Scientist: The target is a NIPSNAP domain-containing protein from Paenibacillus solanacearum, possibly just one domain of it, and the binder is an antibody Fv, numbered sequentially along each chain.

Target: MCIVFVEYKIGAEHREAYVSWMRGMQAAHPQMEWYEGTEQPGLFVEIWHGLRGEPYRAMQAARRGEEVRQPEWQGWDAMVPWVPGGKDKIHIWQFEKVK

Starting design: VH: QVQLQESGPGLVKPSETLSLTCTVSGFTSSNSQYSWIRQPPGKGLEWIGYIVGDEIFIFHSPLKSRVTISVDTSKNQFSLKLSSVTAADTAVYYCAKHGAYFSSELGFPKVKIYWGQGTLVTVSS VL: DIQMTQSPSSLSASVGDRVTITCRASENIDHRLAWYQQKQGKAPKLLLYAADFLADGVPSRFSGSGSGTDYTLTISSLQPEDFATYFCQHLGVYSRTFGQGTKLEIK

This is the structural model for those sequences.
Amino acid sequence: MCIVFVEYKIGAEHREAYVSWMRGMQAAHPQMEWYEGTEQPGLFVEIWHGLRGEPYRAMQAARRGEEVRQPEWQGWDAMVPWVPGGKDKIHIWQFEKVK
Amino acid sequence: QVQLQESGPGLVKPSETLSLTCTVSGFTSSNSQYSWIRQPPGKGLEWIGYIVGDEIFIFHSPLKSRVTISVDTSKNQFSLKLSSVTAADTAVYYCAKHGAYFSSELGFPKVKIYWGQGTLVTVSS
Amino acid sequence: DIQMTQSPSSLSASVGDRVTITCRASENIDHRLAWYQQKQGKAPKLLLYAADFLADGVPSRFSGSGSGTDYTLTISSLQPEDFATYFCQHLGVYSRTFGQGTKLEIK
Repeated sequence: MCIVFVEYKIGAEHREAYVSWMRGMQAAHPQMEWYEGTEQPGLFVEIWHGLRGEPYRAMQAARRGEEVRQPEWQGWDAMVPWVPGGKDKIHIWQFEKVK
Repeated sequence: QVQLQESGPGLVKPSETLSLTCTVSGFTSSNSQYSWIRQPPGKGLEWIGYIVGDEIFIFHSPLKSRVTISVDTSKNQFSLKLSSVTAADTAVYYCAKHGAYFSSELGFPKVKIYWGQGTLVTVSS
Repeated sequence: DIQMTQSPSSLSASVGDRVTITCRASENIDHRLAWYQQKQGKAPKLLLYAADFLADGVPSRFSGSGSGTDYTLTISSLQPEDFATYFCQHLGVYSRTFGQGTKLEIK
């Protein structure tokens, strides 16, 4: 069993737009949970459950600004202007359950 | 167009295993989220469980010990087994797929839930 | 497990009325809620998702609101075709519980 962990900051001036937009993204991907740092305002974390293989590669491509064909993976590039430092500051790691 | 259809026996004896298959035709996505939902006659909807990909299986807690859900991606099918059935398991059984399509108006995908037509399974001696 | 409690369980209303159906979750669900319409003998149809986003092809007289644990479906001007049973559903990772349903009958 694995999770995919995604971490980035959202500029304070973009927070309202980001939150409204992310509600739509989470609705399209209900296996994703989303969090904000309790001591780091504007630091957001996504935790994706069951994202492995082809779906994981599709998500990575979408977050890198590559063209994806699957409709549920489209639109992720909209958040890039809201991230200080752009897409290179959207950090993506996959973790395997140890036990 | 994504289409789902349930198939399996409409009559199951008490203490046996209810077994259903959902066949998905038309457009399919790589993000596979499939659900089984049931509705006893004249009552509300009850989710049974769902899958994400090929390794995450989440079940409604009261049913968890009796439910198995499986996927055959080569046949575009996912299946339900519910063991040790009683009359309380009589219901219309639905399969569903959580999908989406992109909307430039919203800037994110619109959600679309694809449902099968449902199949009545009766548990009776 | 998250419980979803709808009220009322049934109601009657006239064409043109404003109708409100509520759904209460046993804990904060952060807008992860859908509303469905089900006509007798048919599979449910998605009306709203993420609490207040309108599904494609759904008339604008349907709207959603709420936050935290309390959510509302509103039909601003009831039409004859709106006779149905309505369900809310939590769409979480570990729980996808439906409310018990609200049967709407038109006078």

How does the antibody sit?

Colleague: All structures and binding effects here are predicted; none is measured. Heavy CDR-H3 lies along the target helix bearing Trp21, Met25 and Ala28 and reaches the target's Glu72 to Gly75 stretch. Both chains meet the target loop at Pro30 and Gln31, while light Asp52 forms a salt bridge with target Arg23.

Scientist: Heavy Pro109 rests against target Met25, Ala28 and Glu72, and light Tyr49 against target Ala27. What do heavy Pro109→Lys and light Tyr49→Ala do to affinity?

Colleague: They lower it, in the prediction. The lysine hydrogen-bonds to the backbone of target Glu72 and Gln74, but the alanine hardly reaches target Ala27, and heavy Phe108 loses target Met25. The new bonds may not repay the lost nonpolar contact.

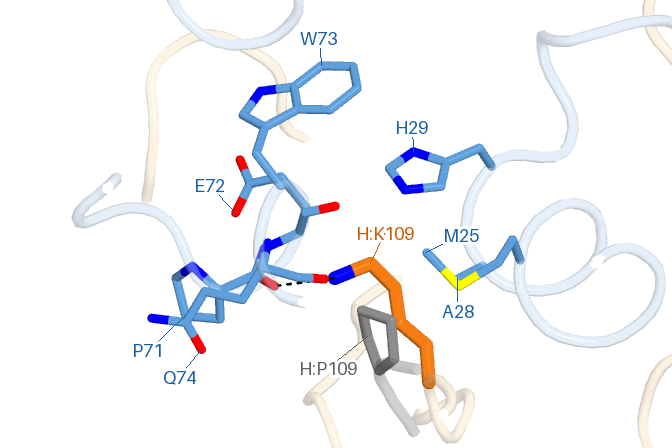
Heavy Pro109→Lys near target Met25, Ala28, Glu72 and Gln74, with the old side chain gray, the new one orange and target residues blue. These views use one predicted model apiece and draw its polar contacts as dashes; a bond that most other predictions lack is treated as absent in the text.

Scientist: Light Arg96 lies against target Pro30. Does a design with light Arg96→Gly and, at the Ala27 contact, light Tyr49→Gly outperform the start?

Colleague: No, it is predicted to underperform badly. Neither glycine keeps a stable hold on the target, and heavy CDR-H3 loses contacts too. Removing both large side chains probably leaves the helix and loop poorly supported.

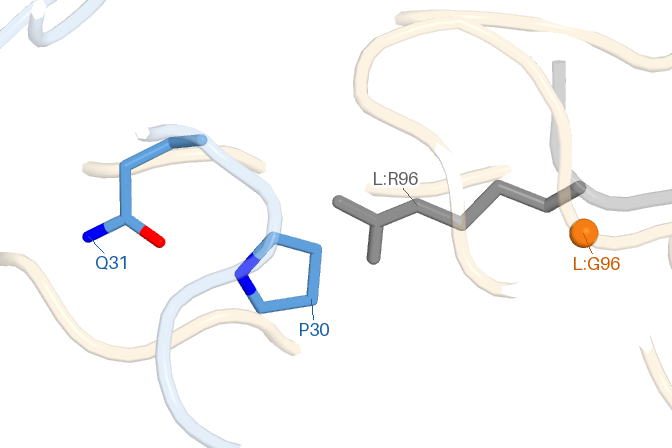
Light Arg96→Gly beside target Pro30 and Gln31.

Scientist: Heavy Phe108 covers target Trp21, Gly24 and Met25, and the backbone of light Ala50 hydrogen-bonds to target Arg23. Do heavy Phe108→Ile and light Ala50→Val disrupt association?

Colleague: Yes, modelled association weakens. The isoleucine misses target Gly24, while the valine keeps the backbone bond and presses against target Arg23 and Ala27. A lost flat ring or crowding by the valine could be responsible.

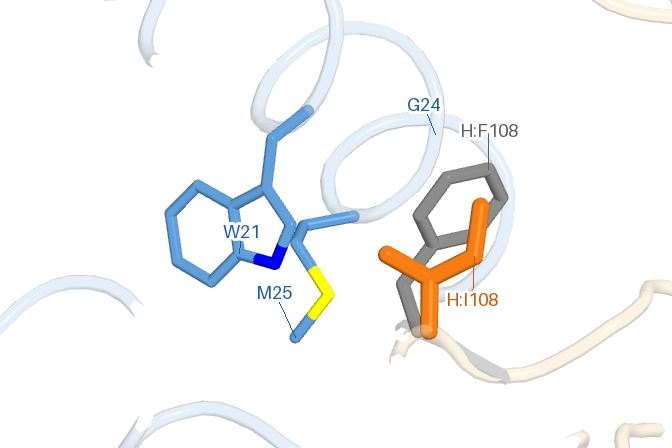
Heavy Phe108→Ile beside target Trp21, Gly24 and Met25.

Scientist: Heavy Phe102 touches target Gln74 and Gly75, and light Asp30 has no lasting target contact. With heavy Phe102→Trp and light Asp30→Asn, is binding less or more avid?

Colleague: More avid, by prediction, so this becomes the current lead. The tryptophan has the same partners and the asparagine still has none, so the contacts don't explain the gain. A broader ring might cover that target loop better, but the removed charge could also matter.

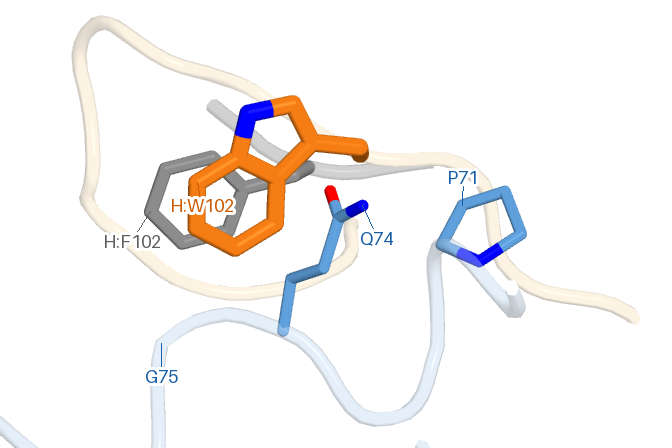
Heavy Phe102→Trp near target Pro71, Gln74 and Gly75.

Scientist: In the current lead, heavy His98 hydrogen-bonds to the backbone of target Ala27 and touches Pro30. Light Arg32 meets target Gln26 and bonds to the backbone of Pro30 and Met32. If I dropped heavy His98→Phe with light Arg32→Glu, would I miss a better binder?

Colleague: No, predicted binding declines. The phenylalanine touches target Ala28 and Pro30, and the glutamate retains only Gln26. Neither side chain can donate a hydrogen bond to a backbone carbonyl, which may account for the decline.

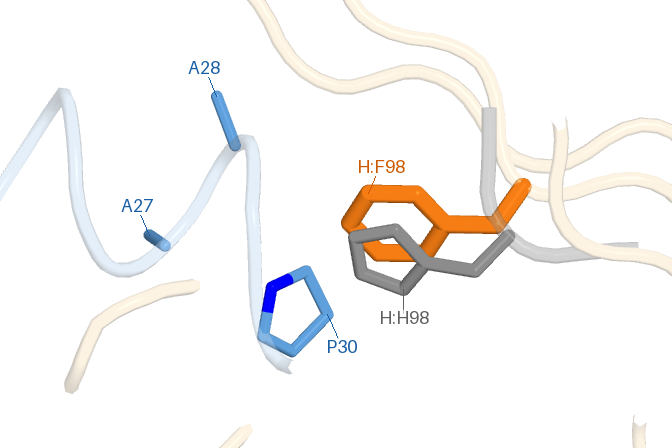
Heavy His98→Phe beside target Ala27, Ala28 and Pro30.

Scientist: Heavy Gly107 only grazes target Trp21. Is heavy Gly107→Ala, with light Arg32→His at that same backbone-bonding position, going to bind worse?

Colleague: Yes, far worse in the model. The histidine bonds to target Gln26 instead of the backbone, and the alanine adds no contact. Glycine permits backbone angles that other residues resist, so CDR-H3 may be strained, though the pairing leaves this uncertain.

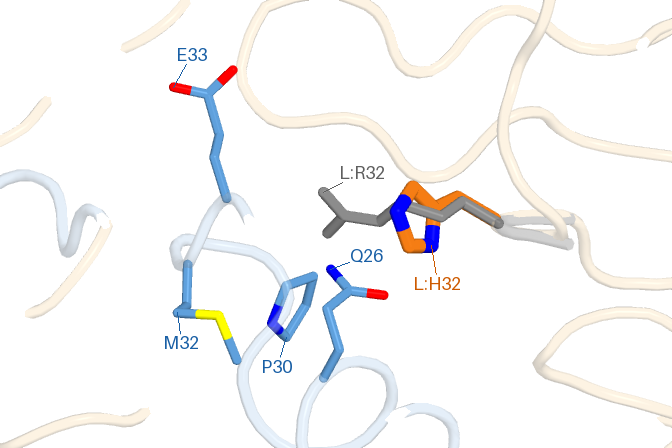
Light Arg32→His near target Gln26, Pro30, Met32 and Glu33.

Scientist: Heavy Ser29 hydrogen-bonds to target Glu72, and heavy Phe108 now touches just target Gly24. What do heavy Ser29→Gly and heavy Phe108→Ile do to affinity?

Colleague: Nothing meaningful; predicted affinity holds steady, and the current lead stays. The glycine scarcely reaches target Glu72 and the isoleucine loses contact, but the backbone of heavy Asn31 bonds to Glu72, perhaps compensating. The Phe108 ring seems dispensable in this background.

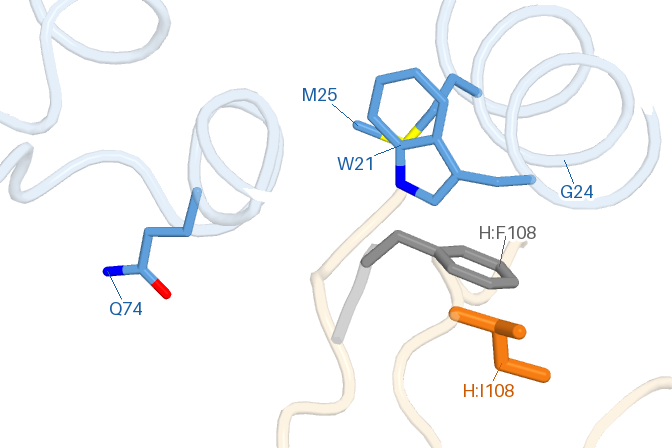
Heavy Phe108→Ile near target Trp21, Gly24, Met25 and Gln74.

Scientist: Heavy Ala100 sits against target Ala28, and heavy Pro109 against target Met25. Does heavy Ala100→His with heavy Pro109→Tyr outperform the current lead?

Colleague: No, it is predicted to underperform. The histidine bonds to the backbone of target Ala28, and the tyrosine spreads across target Met25, Ala28 and His29, bonding to the backbone of Glu72 and Gln74. Despite the added contacts, these rings may crowd the space or bury polar groups at a cost.

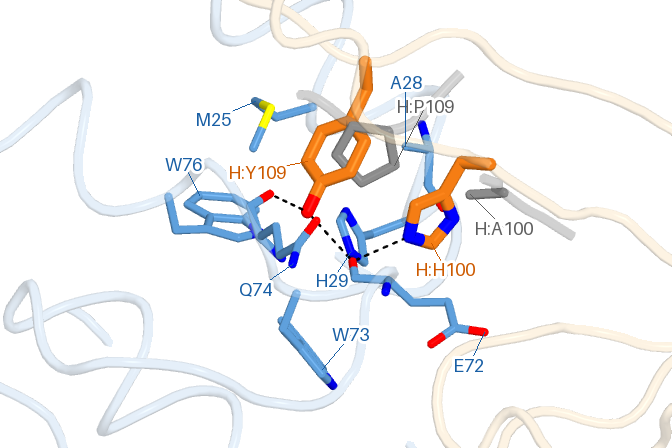
Heavy Pro109→Tyr and heavy Ala100→His among target Met25, Ala28, His29, Glu72 and Gln74.

Scientist: Heavy Ser30 hydrogen-bonds to target Glu54 and touches Pro55, while light Tyr94 hydrogen-bonds to target His49. Do heavy Ser30→Ala and light Tyr94→Phe disrupt association?

Colleague: No, computed association is essentially unaffected, and neither is carried forward. Both hydroxyl bonds vanish, but the alanine still meets target Pro55 and the phenylalanine rests on target His49. Those bonds may be worth little more than bonds to water.

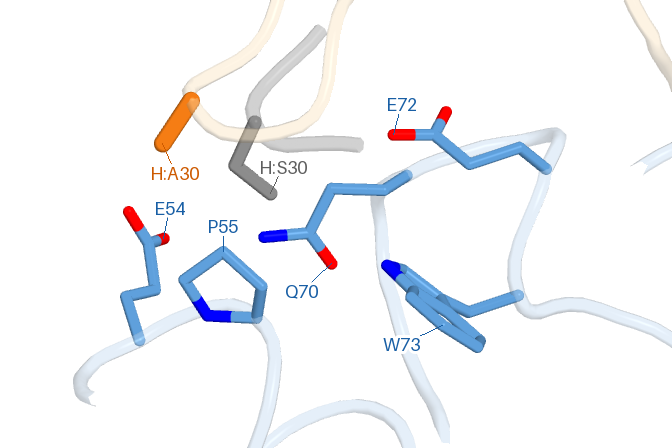
Heavy Ser30→Ala near target Glu54 and Pro55.

Scientist: Heavy Asn31 hydrogen-bonds to target His29 and Gln31 and touches Trp73; light Arg96 still lies on target Pro30. Is binding less or more avid with heavy Asn31→Phe and light Arg96→Tyr?

Colleague: Less avid, the prediction says. The phenylalanine contacts target Gln31, Leu51, Pro55 and Trp73 without hydrogen bonds, and heavy Gln33 loses its bond to target Gln31. The tyrosine only brushes target Pro30. Ring contacts probably fail to replace that polar network and the arginine's reach.

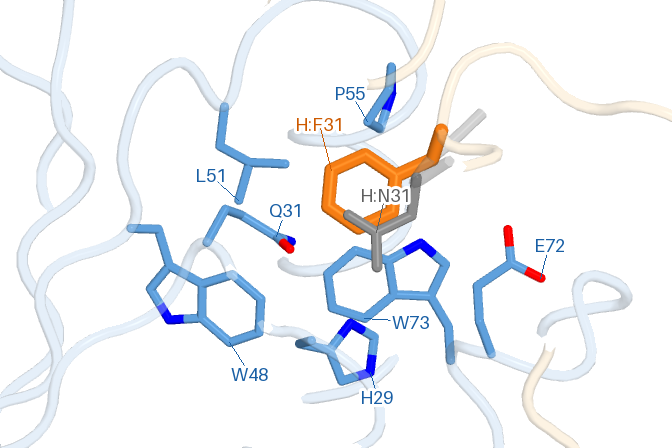
Heavy Asn31→Phe among target His29, Gln31, Leu51, Pro55 and Trp73.

Scientist: Heavy Phe108 and Pro109 touch target Gly24 and Met25, respectively. If I dropped heavy Phe108→Arg with heavy Pro109→Leu, would I miss a better binder?

Colleague: Yes, keep it; it is predicted to bind better and becomes the current lead. The arginine lies against target Trp21, the leucine spans target Met25, Ala28 and Glu72, and heavy Gln33 gains a bond to the backbone of target Ala28. Arginine pairs well with aromatic rings, and leucine may fill the space without the polar tip of lysine or tyrosine. Either could supply the gain.

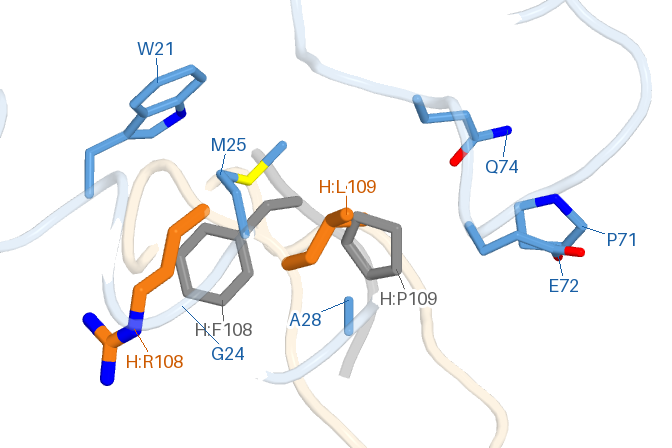
Heavy Pro109→Leu and heavy Phe108→Arg near target Trp21, Met25, Ala28 and Glu72.

Scientist: Light Val93 touches target Gln31, Glu33 and His49, and light Tyr94 bonds to and rests on His49. Is light Val93→Gly with light Tyr94→Phe going to bind worse?

Colleague: No, about equally in the model, so the current lead stands. The glycine forms a backbone-to-backbone bond with target Pro30, and the phenylalanine stays on His49. Light Arg32 trades its bond to the backbone of target Met32 for a salt bridge with Glu33. Gains and losses plausibly cancel.

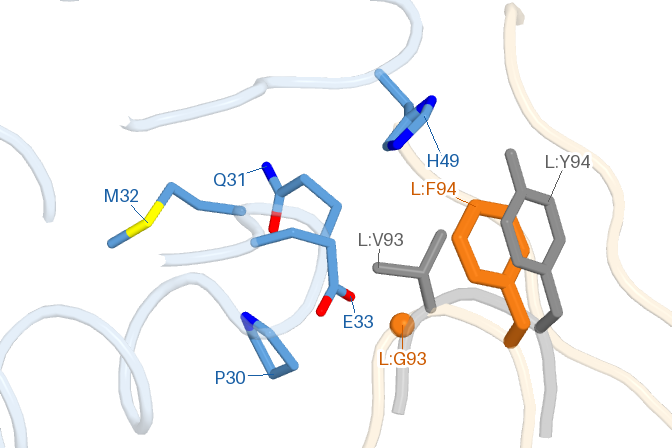
Light Val93→Gly and light Tyr94→Phe near target Pro30, Gln31, Glu33 and His49.

Scientist: Heavy Thr28 has no persistent target contact, heavy Val52 touches target Gln31, and light Arg32 meets target Gln26 and the backbone of Pro30 and Met32. What do heavy Thr28→Ile, heavy Val52→Leu and light Arg32→Gly do to affinity?

Colleague: They raise predicted affinity, and all are carried into the current lead. The leucine keeps target Gln31, while the isoleucine and glycine make no stable contact. Heavy Asn31 gains bonds to target Glu54 and Trp73, though heavy Glu55 loses contact with target Arg52. The antibody may settle differently, with no single substitution clearly responsible. Light Arg32's bonds appear dispensable, so their loss alone is a doubtful explanation for the earlier declines.

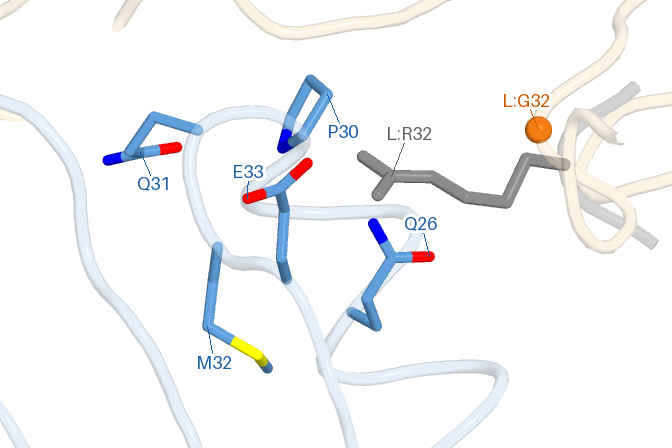
Light Arg32→Gly near target Gln26, Pro30 and Met32.

Scientist: Heavy Gly107 still skims target Trp21, and heavy Leu109 touches target Met25 and Ala28. Does heavy Gly107→Asp with heavy Leu109→Tyr outperform the current lead?

Colleague: No, predicted binding is far weaker. The aspartate finds no partner. The tyrosine bonds to the target backbone from Pro71 to Gln74, but heavy Ser30 and Asn31 lose their bonds to target Glu54. The ring may displace the antibody, and replacing the glycine may again strain the loop.

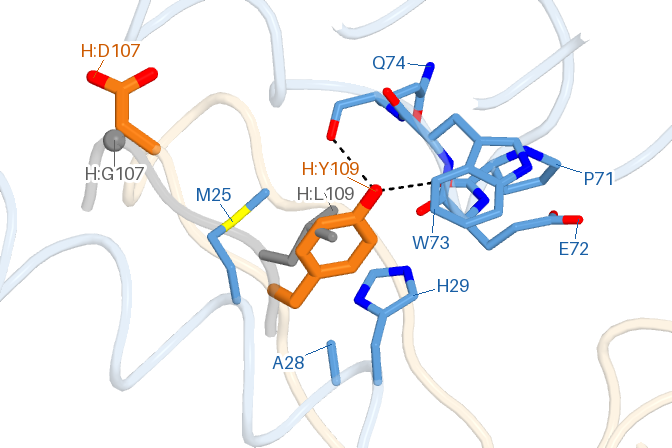
Heavy Leu109→Tyr and heavy Gly107→Asp near target Met25, Ala28 and Pro71 to Gln74.

Scientist: Heavy Leu52 rests on target Gln31, and light Phe53 on target Arg23. Do heavy Leu52→Asn and light Phe53→Asp disrupt association?

Colleague: Yes, severely, according to the model. The asparagine keeps target Gln31 and bonds to the backbone of His49, but the aspartate forms no salt bridge with target Arg23 and just grazes Gly24. The heavy chain's bonds to target Glu54 also disappear. One or both positions probably need nonpolar bulk.

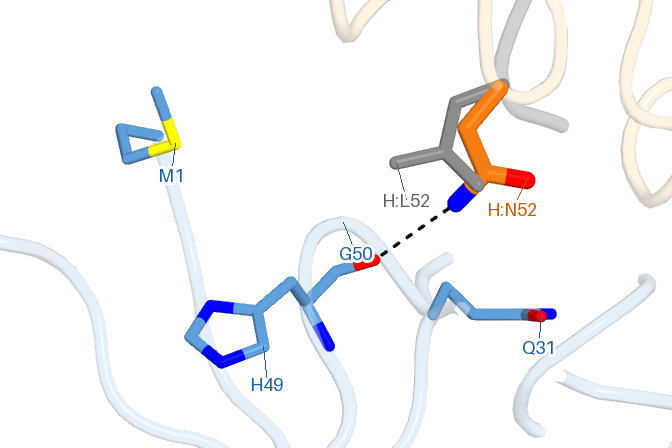
Heavy Leu52→Asn near target Met1, Gln31, His49 and Gly50.

Scientist: Heavy Trp102 now covers target Met25, Gln74 and Gly75. If heavy Trp102→Phe joins heavy Leu52→Thr and light Phe53→Arg, at those Gln31 and Arg23 contacts, is binding less or more avid?

Colleague: Less avid, by prediction. The phenylalanine misses target Met25, the threonine keeps Gln31, and the arginine bonds to target Ser20 instead of covering Arg23. Heavy Arg108 loses target Trp21 and Gly24, and light Ala50 loses its bond to target Arg23. A looser hold on the helix is a plausible cause.

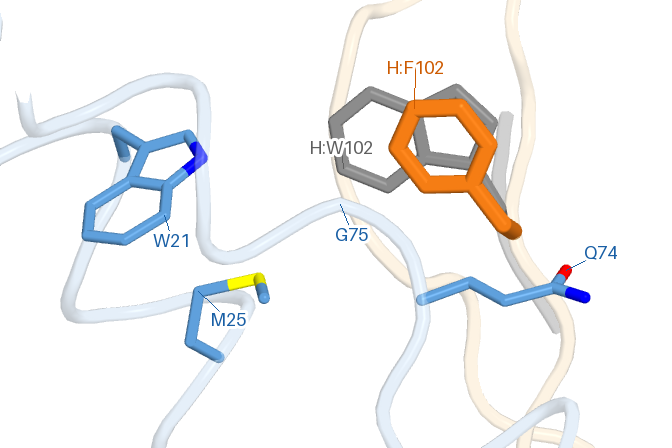
Heavy Trp102→Phe near target Trp21, Met25, Gln74 and Gly75.

Scientist: Which design is best overall?

Colleague: The one carrying heavy Thr28→Ile, Val52→Leu, Phe102→Trp, Phe108→Arg and Pro109→Leu, with light Asp30→Asn and Arg32→Gly. It is predicted to bind far better than the start, with a confidently modelled interface.

Final design: VH: QVQLQESGPGLVKPSETLSLTCTVSGFISSNSQYSWIRQPPGKGLEWIGYILGDEIFIFHSPLKSRVTISVDTSKNQFSLKLSSVTAADTAVYYCAKHGAYWSSELGRLKVKIYWGQGTLVTVSS VL: DIQMTQSPSSLSASVGDRVTITCRASENINHGLAWYQQKQGKAPKLLLYAADFLADGVPSRFSGSGSGTDYTLTISSLQPEDFATYFCQHLGVYSRTFGQGTKLEIK

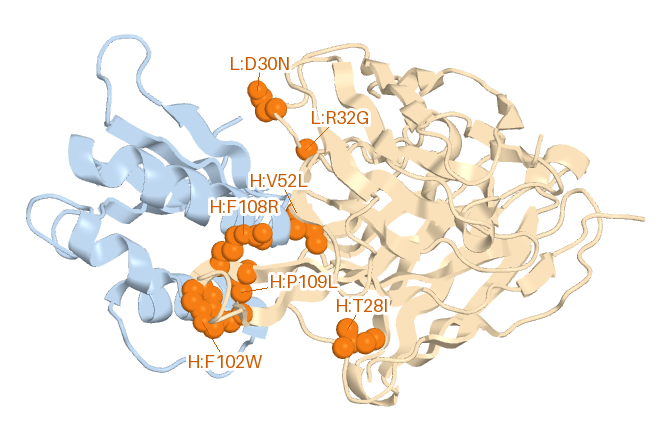
The whole final complex, with the target pale blue, the binder pale orange and side chains that differ from the start as orange spheres.

Scientist: What does this target want from a binder?

Colleague: The predictions favor close coverage of its Trp21 to Ala28 helix: from the heavy chain, arginine at 108, a medium-sized nonpolar leucine at 109 and a broad tryptophan at 102; from the light chain, aromatic Tyr49 and Phe53, with Asp52 pairing with target Arg23. They favor hydrogen-bonding side chains at heavy 31, 33 and 98, a nonpolar one at heavy 52 against target Gln31, and light Arg96 on target Pro30. The hydroxyls of heavy Ser30 and light Tyr94 look optional, as does the side chain at light 32.

They argue against replacing heavy Gly107, enlarging heavy Ala100, putting lysine or tyrosine at heavy 109, or placing a charge at light 53. Since the substitutions came in groups, each preference is an inference, but extra hydrogen bonds repeatedly accompany weaker predicted binding when bulky or polar groups enter these nonpolar contacts.